# Reading mutations in a minibinder against a Mycobacteriales epimerase

The target is an epimerase from Mycobacteriales, possibly a single domain of it. The site combines a largely nonpolar helical face (L43, V47, L50, I54), an exposed strand edge beginning at M1, and a patch around F104 and E107.

Target sequence: MLARTGVVLSPAGGMLRRMRPLFSVGLGAQLGSGRQYMSWISLEDEVRALQFAIAQPNLSGPVNLTGPAPVTNAEFTTAFGRAVNRPTPLMLPSVAVRAAFGEFADEGLLIGQRAIPSALERAGFQFHHNTIGEALGYATTRPG

The 67-residue minibinder starts as: QKIRHILVVMFYKEQNRFVVRVIKERPPKGYTLRPITTKKGYPGFIARNKNTGEEKVIKFSSAYDDQ

Co-folded model of the target and the binder:
Amino acid sequence: MLARTGVVLSPAGGMLRRMRPLFSVGLGAQLGSGRQYMSWISLEDEVRALQFAIAQPNLSGPVNLTGPAPVTNAEFTTAFGRAVNRPTPLMLPSVAVRAAFGEFADEGLLIGQRAIPSALERAGFQFHHNTIGEALGYATTRPG
Amino acid sequence: QKIRHILVVMFYKEQNRFVVRVIKERPPKGYTLRPITTKKGYPGFIARNKNTGEEKVIKFSSAYDDQ
């Protein structure tokens, strides 16, 4: 089985740990045009999906470990601002994103991917976090 | 001890390397895990069904690698 992992939304690390300080003070920003899709999954569902897939003998080959509702970066930015109860007034041009994030800018922040968890859904996996709002609520309300 | 953790491959670089988070989670009941390393250097594992001896190889990649 090849587990193709989306952006894992975790309260304790990853992309949210780096972005949260700026979002928490009302300096949250859309990245580039904001039209690029983000294939996300909550950390809780990443673990649950992997445990589920191990126990499913009929799951083989590529399996997207991604939430069921990919969003644009603009939608993610707005949802994250709501989750920390702050406005998101800024837009970072692509050159600024590259200056701030280096190679990750082009590998994960500015590039789009709309991955759908078709294999998991056909096998009957049920997500606890079906929307970006639920996932960000989970990822931002944990003690830090 | 057996491997009791499902590794989460973080797409994000931190300190010039991919961040890999070790998660203290149990394998499904009736399975054991043994670690492997993929060609990209990401962790993976082999899940063995204790009752049948059947094995499943779990490899990780980014959902973005197929761009």
């Amino acid at each position: 089985m090849l587990a193709r992992t989306g952006v894992v939304l975790s309260p304790a690390g990853g992309m949210l740990r780096r972005m949260r300080p700026l979002f928490s003070v009302g300096l949250g920003a859309q990245l580039g045009s904001g039209r690029q899709y983000m294939s996300w999954i909550s950390l809780e569902d990443e673990v649950r999906a992997l445990q589920f897939a191990i126990a499913q003998p009929n799951l083989s080959g590529p399996v997207n470990l991604t939430g069921p509702a990919p969003v644009t970066n603009a939608e993610f930015t707005t949802a994250f601002g709501r989750a920390v109860n702050r406005p998101t007034p800024l837009m970072l041009p692509s050159v600024a994103v590259r200056a701030a994030f280096g190679e990750f800018a082009d590998e994960g922040l500015l590039i789009g991917q709309r991955a759908i968890p078709s294999a998991l859904e056909r096998a009957g996996f049920q997500f606890h976090h079906n929307t970006i709002g639920e996932a960000l609520g989970y990822a931002t309300t944990r003690p830090g | 001890q057996k491997i009791r953790h499902i590794l989460v491959v973080m797409f994000y670089k931190e300190q010039n390397r991919f961040v890999v988070r070790v998660i203290k989670e149990r394998p499904p009941k009736g399975y054991t895990l043994r670690p492997i390393t993929t060609k990209k250097g990401y962790p993976g594992f082999i899940a063995r069904n204790k009752n049948t001896g059947e094995e499943k190889v779990i490899k990780f990649s980014s959902a973005y690698d197929d761009q």

All structures here are computed, and every outcome reflects a prediction rather than a measured affinity. Each round mutates the binder and compares the result with the best design so far, initially the starting design.

## Round 1: I6Y/A47G

Binder I6, in the helix, rests against target L50 and Q51, while A47, in the second strand, meets target I54. What follows from enlarging one and shrinking the other?

Prediction: Affinity is predicted to fall, and the pair is dropped. Y6 finds no lasting partner, G47 only grazes I54, and the binder moves, losing backbone hydrogen bonds to target R4 and T5. Glycine may weaken both packing and strand, but this round cannot separate the mutations.

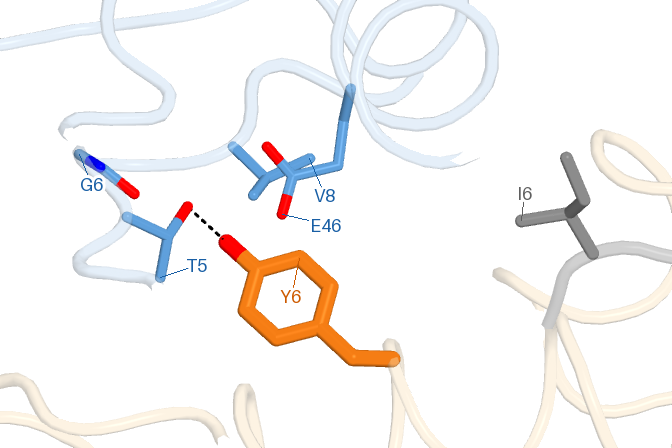
I6Y near target T5, G6, V8 and E46, with the old binder overlaid on the new pose; close-ups show old side chains in gray, new ones in orange and target residues in blue. In every panel, a dashed line is a polar contact in that particular model; the text counts only contacts that most of the models share.

## Round 2: K13I/F18L

In the binder helix, K13 brushes target R18 and F104, and F18 has no consistent partner. How do two aliphatic replacements fare?

Prediction: Computed binding stays about level, so neither is kept. I13 lies against target R18, F101 and F104, and L18 also reaches F104. Binder F11 loses that ring, however, so the new packing may merely replace the old.

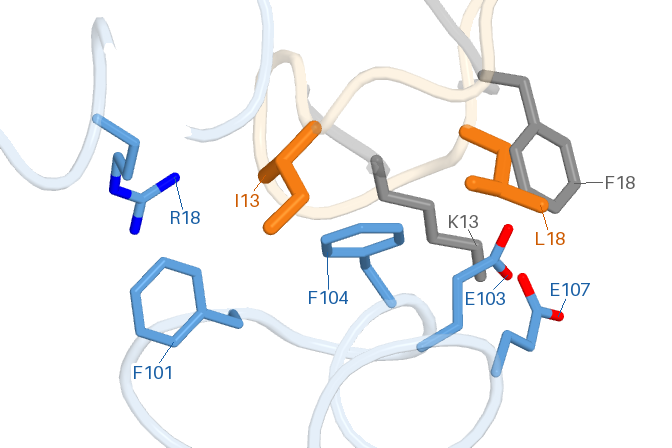
K13I/F18L with target R18, F101, E103, F104 and E107.

## Round 3: Q67T

Q67, the binder's last residue, makes no lasting target contact. What does a shorter polar side chain do here?

Prediction: Predicted affinity hardly moves, and Q67 stays. Threonine is equally unengaged, which probably explains the result, although the binder shifts and its I6 leaves target L50.

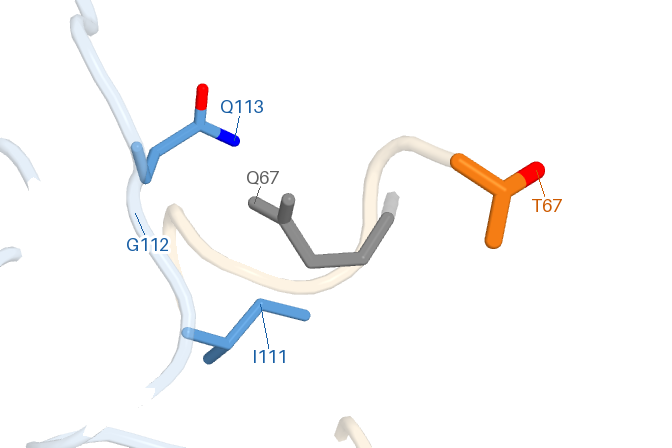
Q67T with target I111, G112 and Q113.

## Round 4: I6Y

Tyrosine again replaces the binder isoleucine that touches target L50 and Q51, this time alone. What is the effect?

Prediction: There is no clear predicted change, and I6 is retained. Y6 gives up both contacts, while binder Y12 picks up target G14. The packing of I6 seems dispensable, so the loss in round 1 probably comes from A47G or the combination.

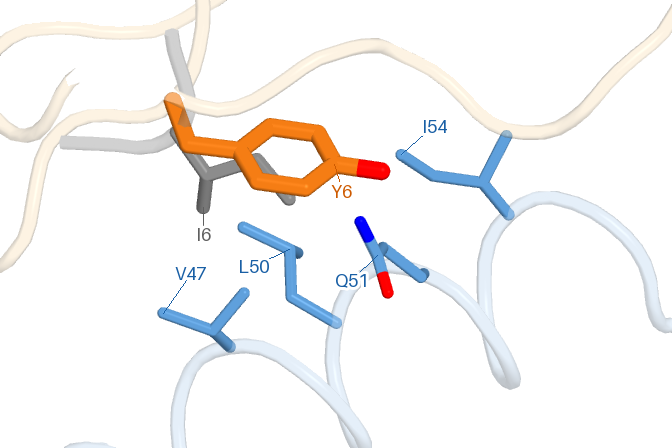
I6Y with target V47, L50, Q51 and I54.

## Round 5: K13R/P28M

Binder K13 lightly touches target R18 and F104, and P28, in the loop after the helix, sits against target Q51, I54 and A55. How do arginine and methionine compare?

Prediction: The modelled affinity is much the same, and both are set aside. R13 has no regular partner. M28 keeps Q51 and I54 but loses A55, and binder R26 loses its backbone hydrogen bond to Q51. Methionine apparently covers enough of proline's nonpolar footprint.

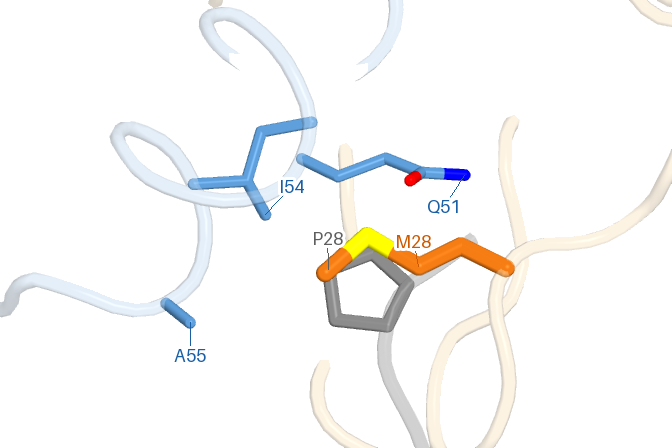
P28M with target Q51, I54 and A55.

## Round 6: Q67L

The binder's unengaged terminal glutamine becomes leucine. Does nonpolar character matter here?

Prediction: The mutation is predicted to be neutral and is not adopted. Leucine finds no target surface to bury against, the likely reason. Binder F11 loses target F104 without evident cost.

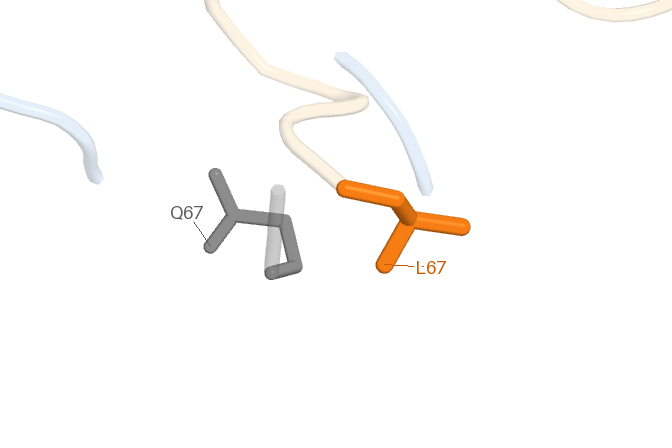
Q67L, with the old binder overlaid on the new pose and no target residue close enough to draw.

## Round 7: Y12N/Y64D

Binder Y12, in the helix, touches target F104. Y64, in the tail, contacts target V7, G112 and Q113 and hydrogen-bonds to the backbone of S39. What happens with small polar residues in both places?

Prediction: The pair is predicted to impair binding and is discarded. N12 loses F104, and D64 trades the tyrosine's contacts for a place near target E107, another negative charge. Binder S61 and A63 also lose backbone hydrogen bonds. Repulsion and lost packing are plausible causes, though neither mutation is isolated here.

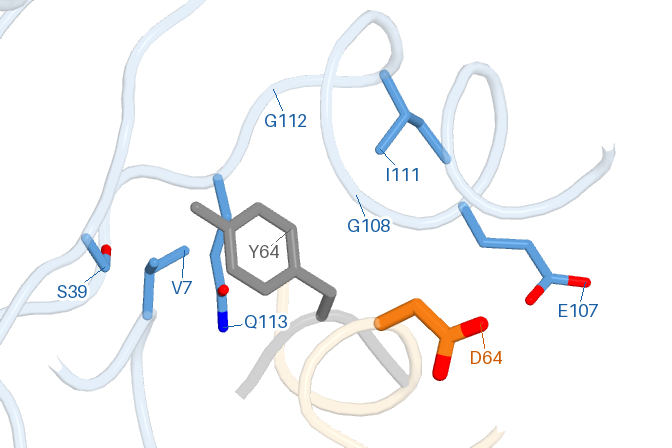
Y64D with target V7, S39, E107, G112 and Q113.

## Round 8: F45D/Q67Y

Binder F45, in the second strand, lies against target I54, whereas Q67 has no partner. What do aspartate and tyrosine bring?

Prediction: Predicted affinity falls sharply, and neither is kept. The complex cannot be modelled reliably, leaving new contacts unknown. Since position 67 tolerates threonine and leucine, suspicion falls on placing a charge against nonpolar I54, but Q67Y cannot be excluded.

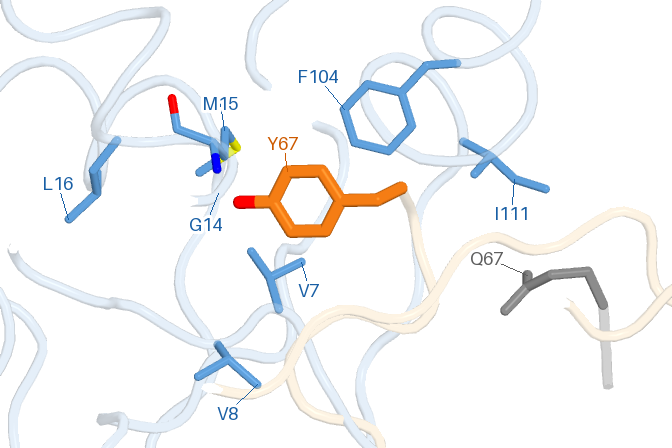
Q67Y, with the variant overlaid on the earlier design's pose near target V7, V8, M15 and F104.

## Round 9: L33Y

L33, in the binder's first strand, makes only glancing contact with target I54. How does a larger, aromatic residue fare?

Prediction: A large predicted loss follows, so L33 stays. No trustworthy binding arrangement emerges, and the faint original contact does not explain why. Tyrosine might crowd the interface or disturb the binder's own fold.

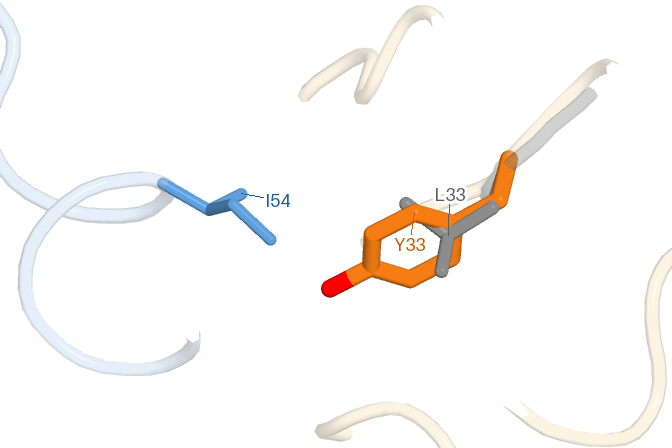
L33Y, with the variant overlaid on the earlier design's pose beside target I54.

## Round 10: Y12N

Binder Y12, which touches target F104, now becomes asparagine with no accompanying mutation. What changes?

Prediction: Binding is predicted to hold roughly steady, and the mutation is not carried forward. N12 has no lasting partner, so the ring contact appears expendable. That points to Y64D, alone or in combination, for the loss in round 7.

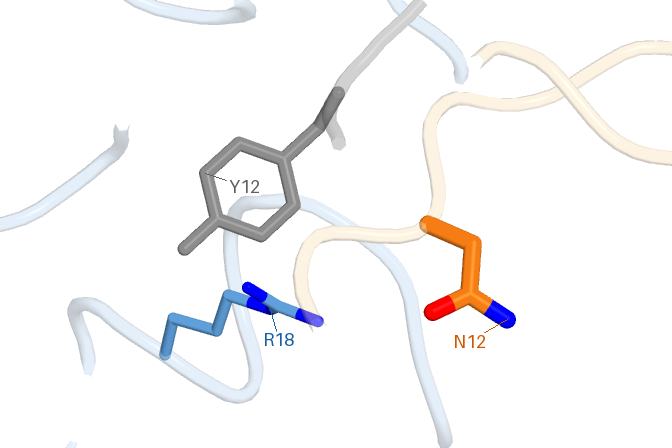
Y12N near target R18, with the old binder overlaid on the new pose.

## Round 11: R26K

Binder R26, just beyond the helix, makes a backbone hydrogen bond to target Q51. Does the choice of positive side chain matter?

Prediction: Predicted affinity is essentially unchanged, and R26 remains. Lysine keeps the bond, as expected for a main-chain interaction. Binder I6 and P28 lose target L50 and A55, respectively, with little apparent consequence.

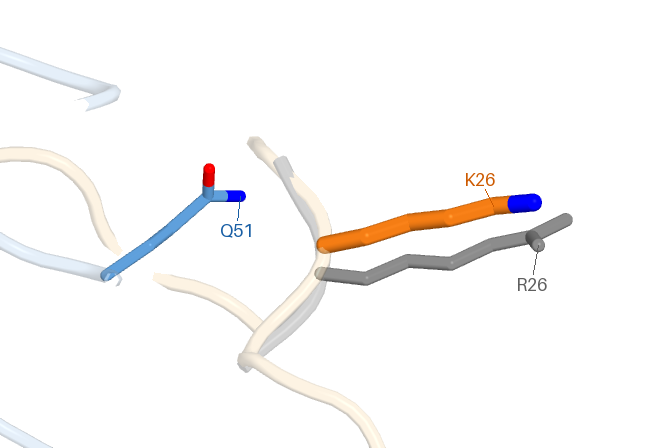
R26K with target Q51.

## Round 12: I23L

I23, late in the binder helix, nestles against target L43 and V47. What comes of moving the side chain's branch point?

Prediction: Predicted affinity rises greatly, and I23L enters the best design so far. The binder settles differently, with L23 against target L50 and Q51. Binder R4 and V8 reach target E107, and binder Q15 hydrogen-bonds to the backbone of target G6, while some older packing on V47, L50 and A55 goes. Leucine's shape and greater helix preference may favor this seating, so the benefit probably extends beyond one side chain.

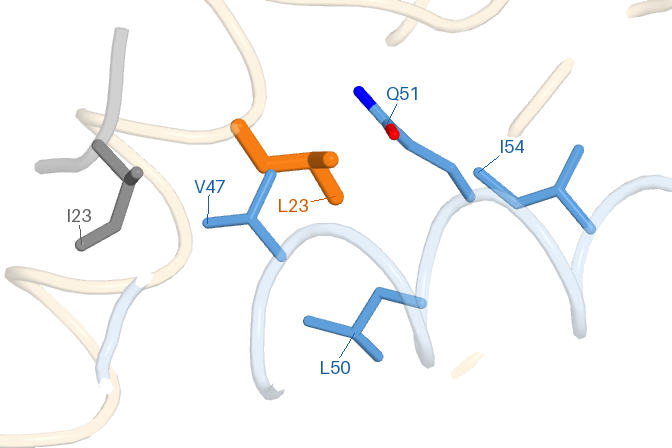
I23L with target V47, L50, Q51 and I54, the old binder overlaid on the new pose.

## Round 13: L7H

In the I23L design, helix residue L7 touches target E103 and E107, with a backbone hydrogen bond to E107. How does histidine compare?

Prediction: The result is a predicted gain, and L7H is carried forward. H7 preserves those contacts, adds hydrogen bonds to both glutamates and reaches target F104, although binder R4 leaves E107. A ring that can both pack and donate hydrogen bonds likely suits this acidic, partly aromatic patch.

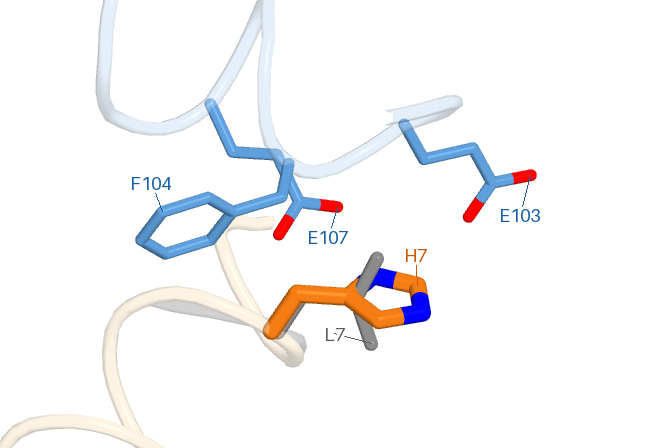
L7H with target E103, F104 and E107.

## Round 14: Q15K

Binder Q15, midway along the helix, lies against target V8 and hydrogen-bonds to the backbone of target G6 and V8. What does lysine do in its place?

Prediction: The mutation is predicted to impair binding severely, so Q15 stays. K15 holds no steady contact, the binder shifts, and its H7 loses target E103. A few contacts form elsewhere without compensating. Glutamine's amide both donates and accepts hydrogen bonds, which probably fits this backbone in a way that lysine's charged tip cannot.

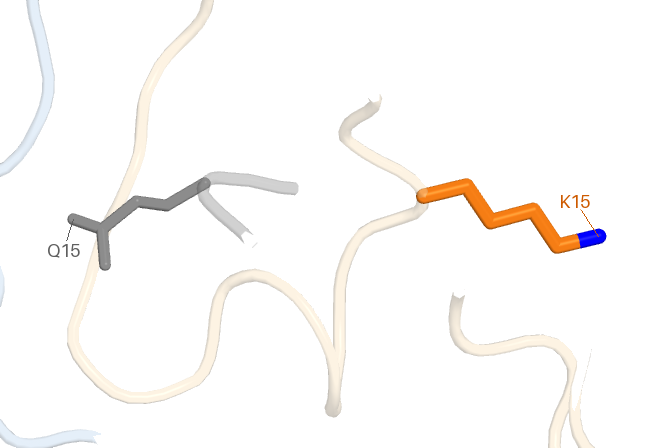
Q15K, with the old binder overlaid on the new pose and no target residue within drawing distance.

## Round 15: V57A

V57, in the binder's third strand, pairs backbone to backbone with target M1. What does trimming its side chain do?

Prediction: Computed binding is about the same, and V57 is retained. Alanine makes the same pairing, suggesting that the main chain does the work here.

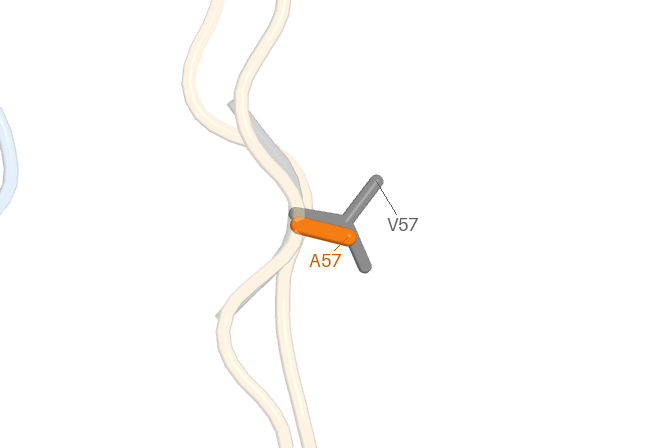
V57A, with no target residue near enough to be shown.

## Round 16: K59V/A63V

Binder K59, in the third strand, pairs with the backbone of target M1 and A3. A63, in the tail, now only skims target R4. How do valines fare at both positions?

Prediction: The pair is predicted to improve binding and is kept. V59 maintains the pairing and adds packing against target L2. V63 contacts target R4, T5, Q113 and A115, with backbone hydrogen bonds to R4 and T5, and binder S61 also bonds to T5. Valine favors extended backbones and may firm up the strand pairing, though neither mutation can be credited alone.

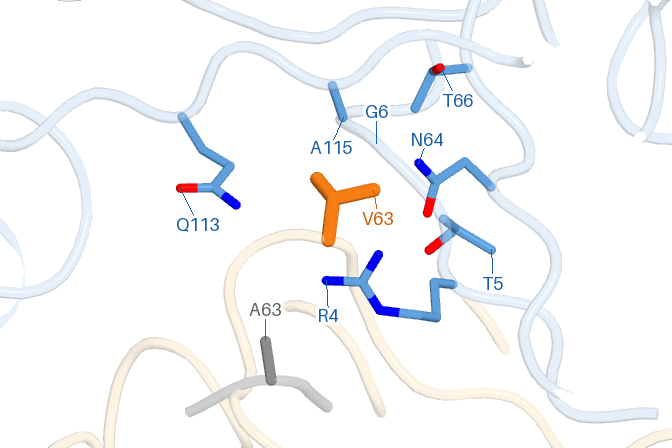
A63V with target R4, T5, Q113 and A115, the old binder overlaid on the new pose.

## The resulting design

The best design overall carries L7H/I23L/K59V/A63V. Its interface is modelled with confidence, and its predicted binding is far better than that of the start.

Final sequence: QKIRHIHVVMFYKEQNRFVVRVLKERPPKGYTLRPITTKKGYPGFIARNKNTGEEKVIVFSSVYDDQ

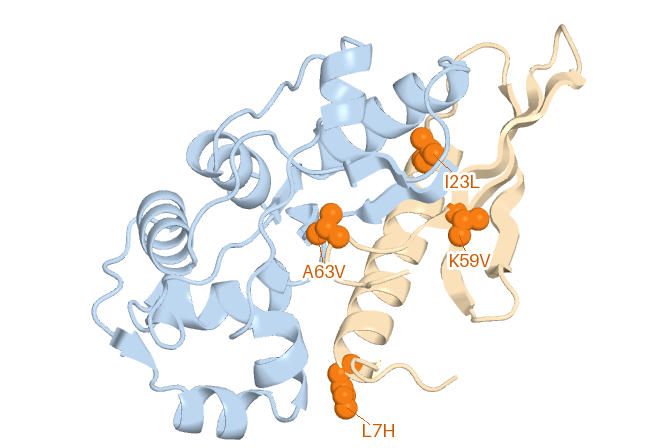
The whole final complex, with the target in pale blue, the binder in pale orange and side chains that differ from the start as orange spheres.

## What this target wants from a binder

The predictions favor nonpolar cover for the target's helical face: leucine at binder position 23 against L50, with F45 and A47 against I54. They also favor polar groups matched to specific partners, namely histidine at binder position 7 beside target E103, F104 and E107, and glutamine at 15 against the backbone of target G6 and V8. Along the target's strand edge, from M1 to T5, they favor backbone pairing by binder positions 57, 59, 61 and 63, with valines at 59 and 63 together adding packing.

The predictions argue against lysine at binder position 15 and tyrosine at 33. Less certainly, because these come from paired mutations, they disfavor aspartate at 45, glycine at 47 and a negative charge at 64 near target E107. Binder positions 6, 12, 26 and 67 tolerate the single replacements tried, although only in the starting design, before the helix reseats.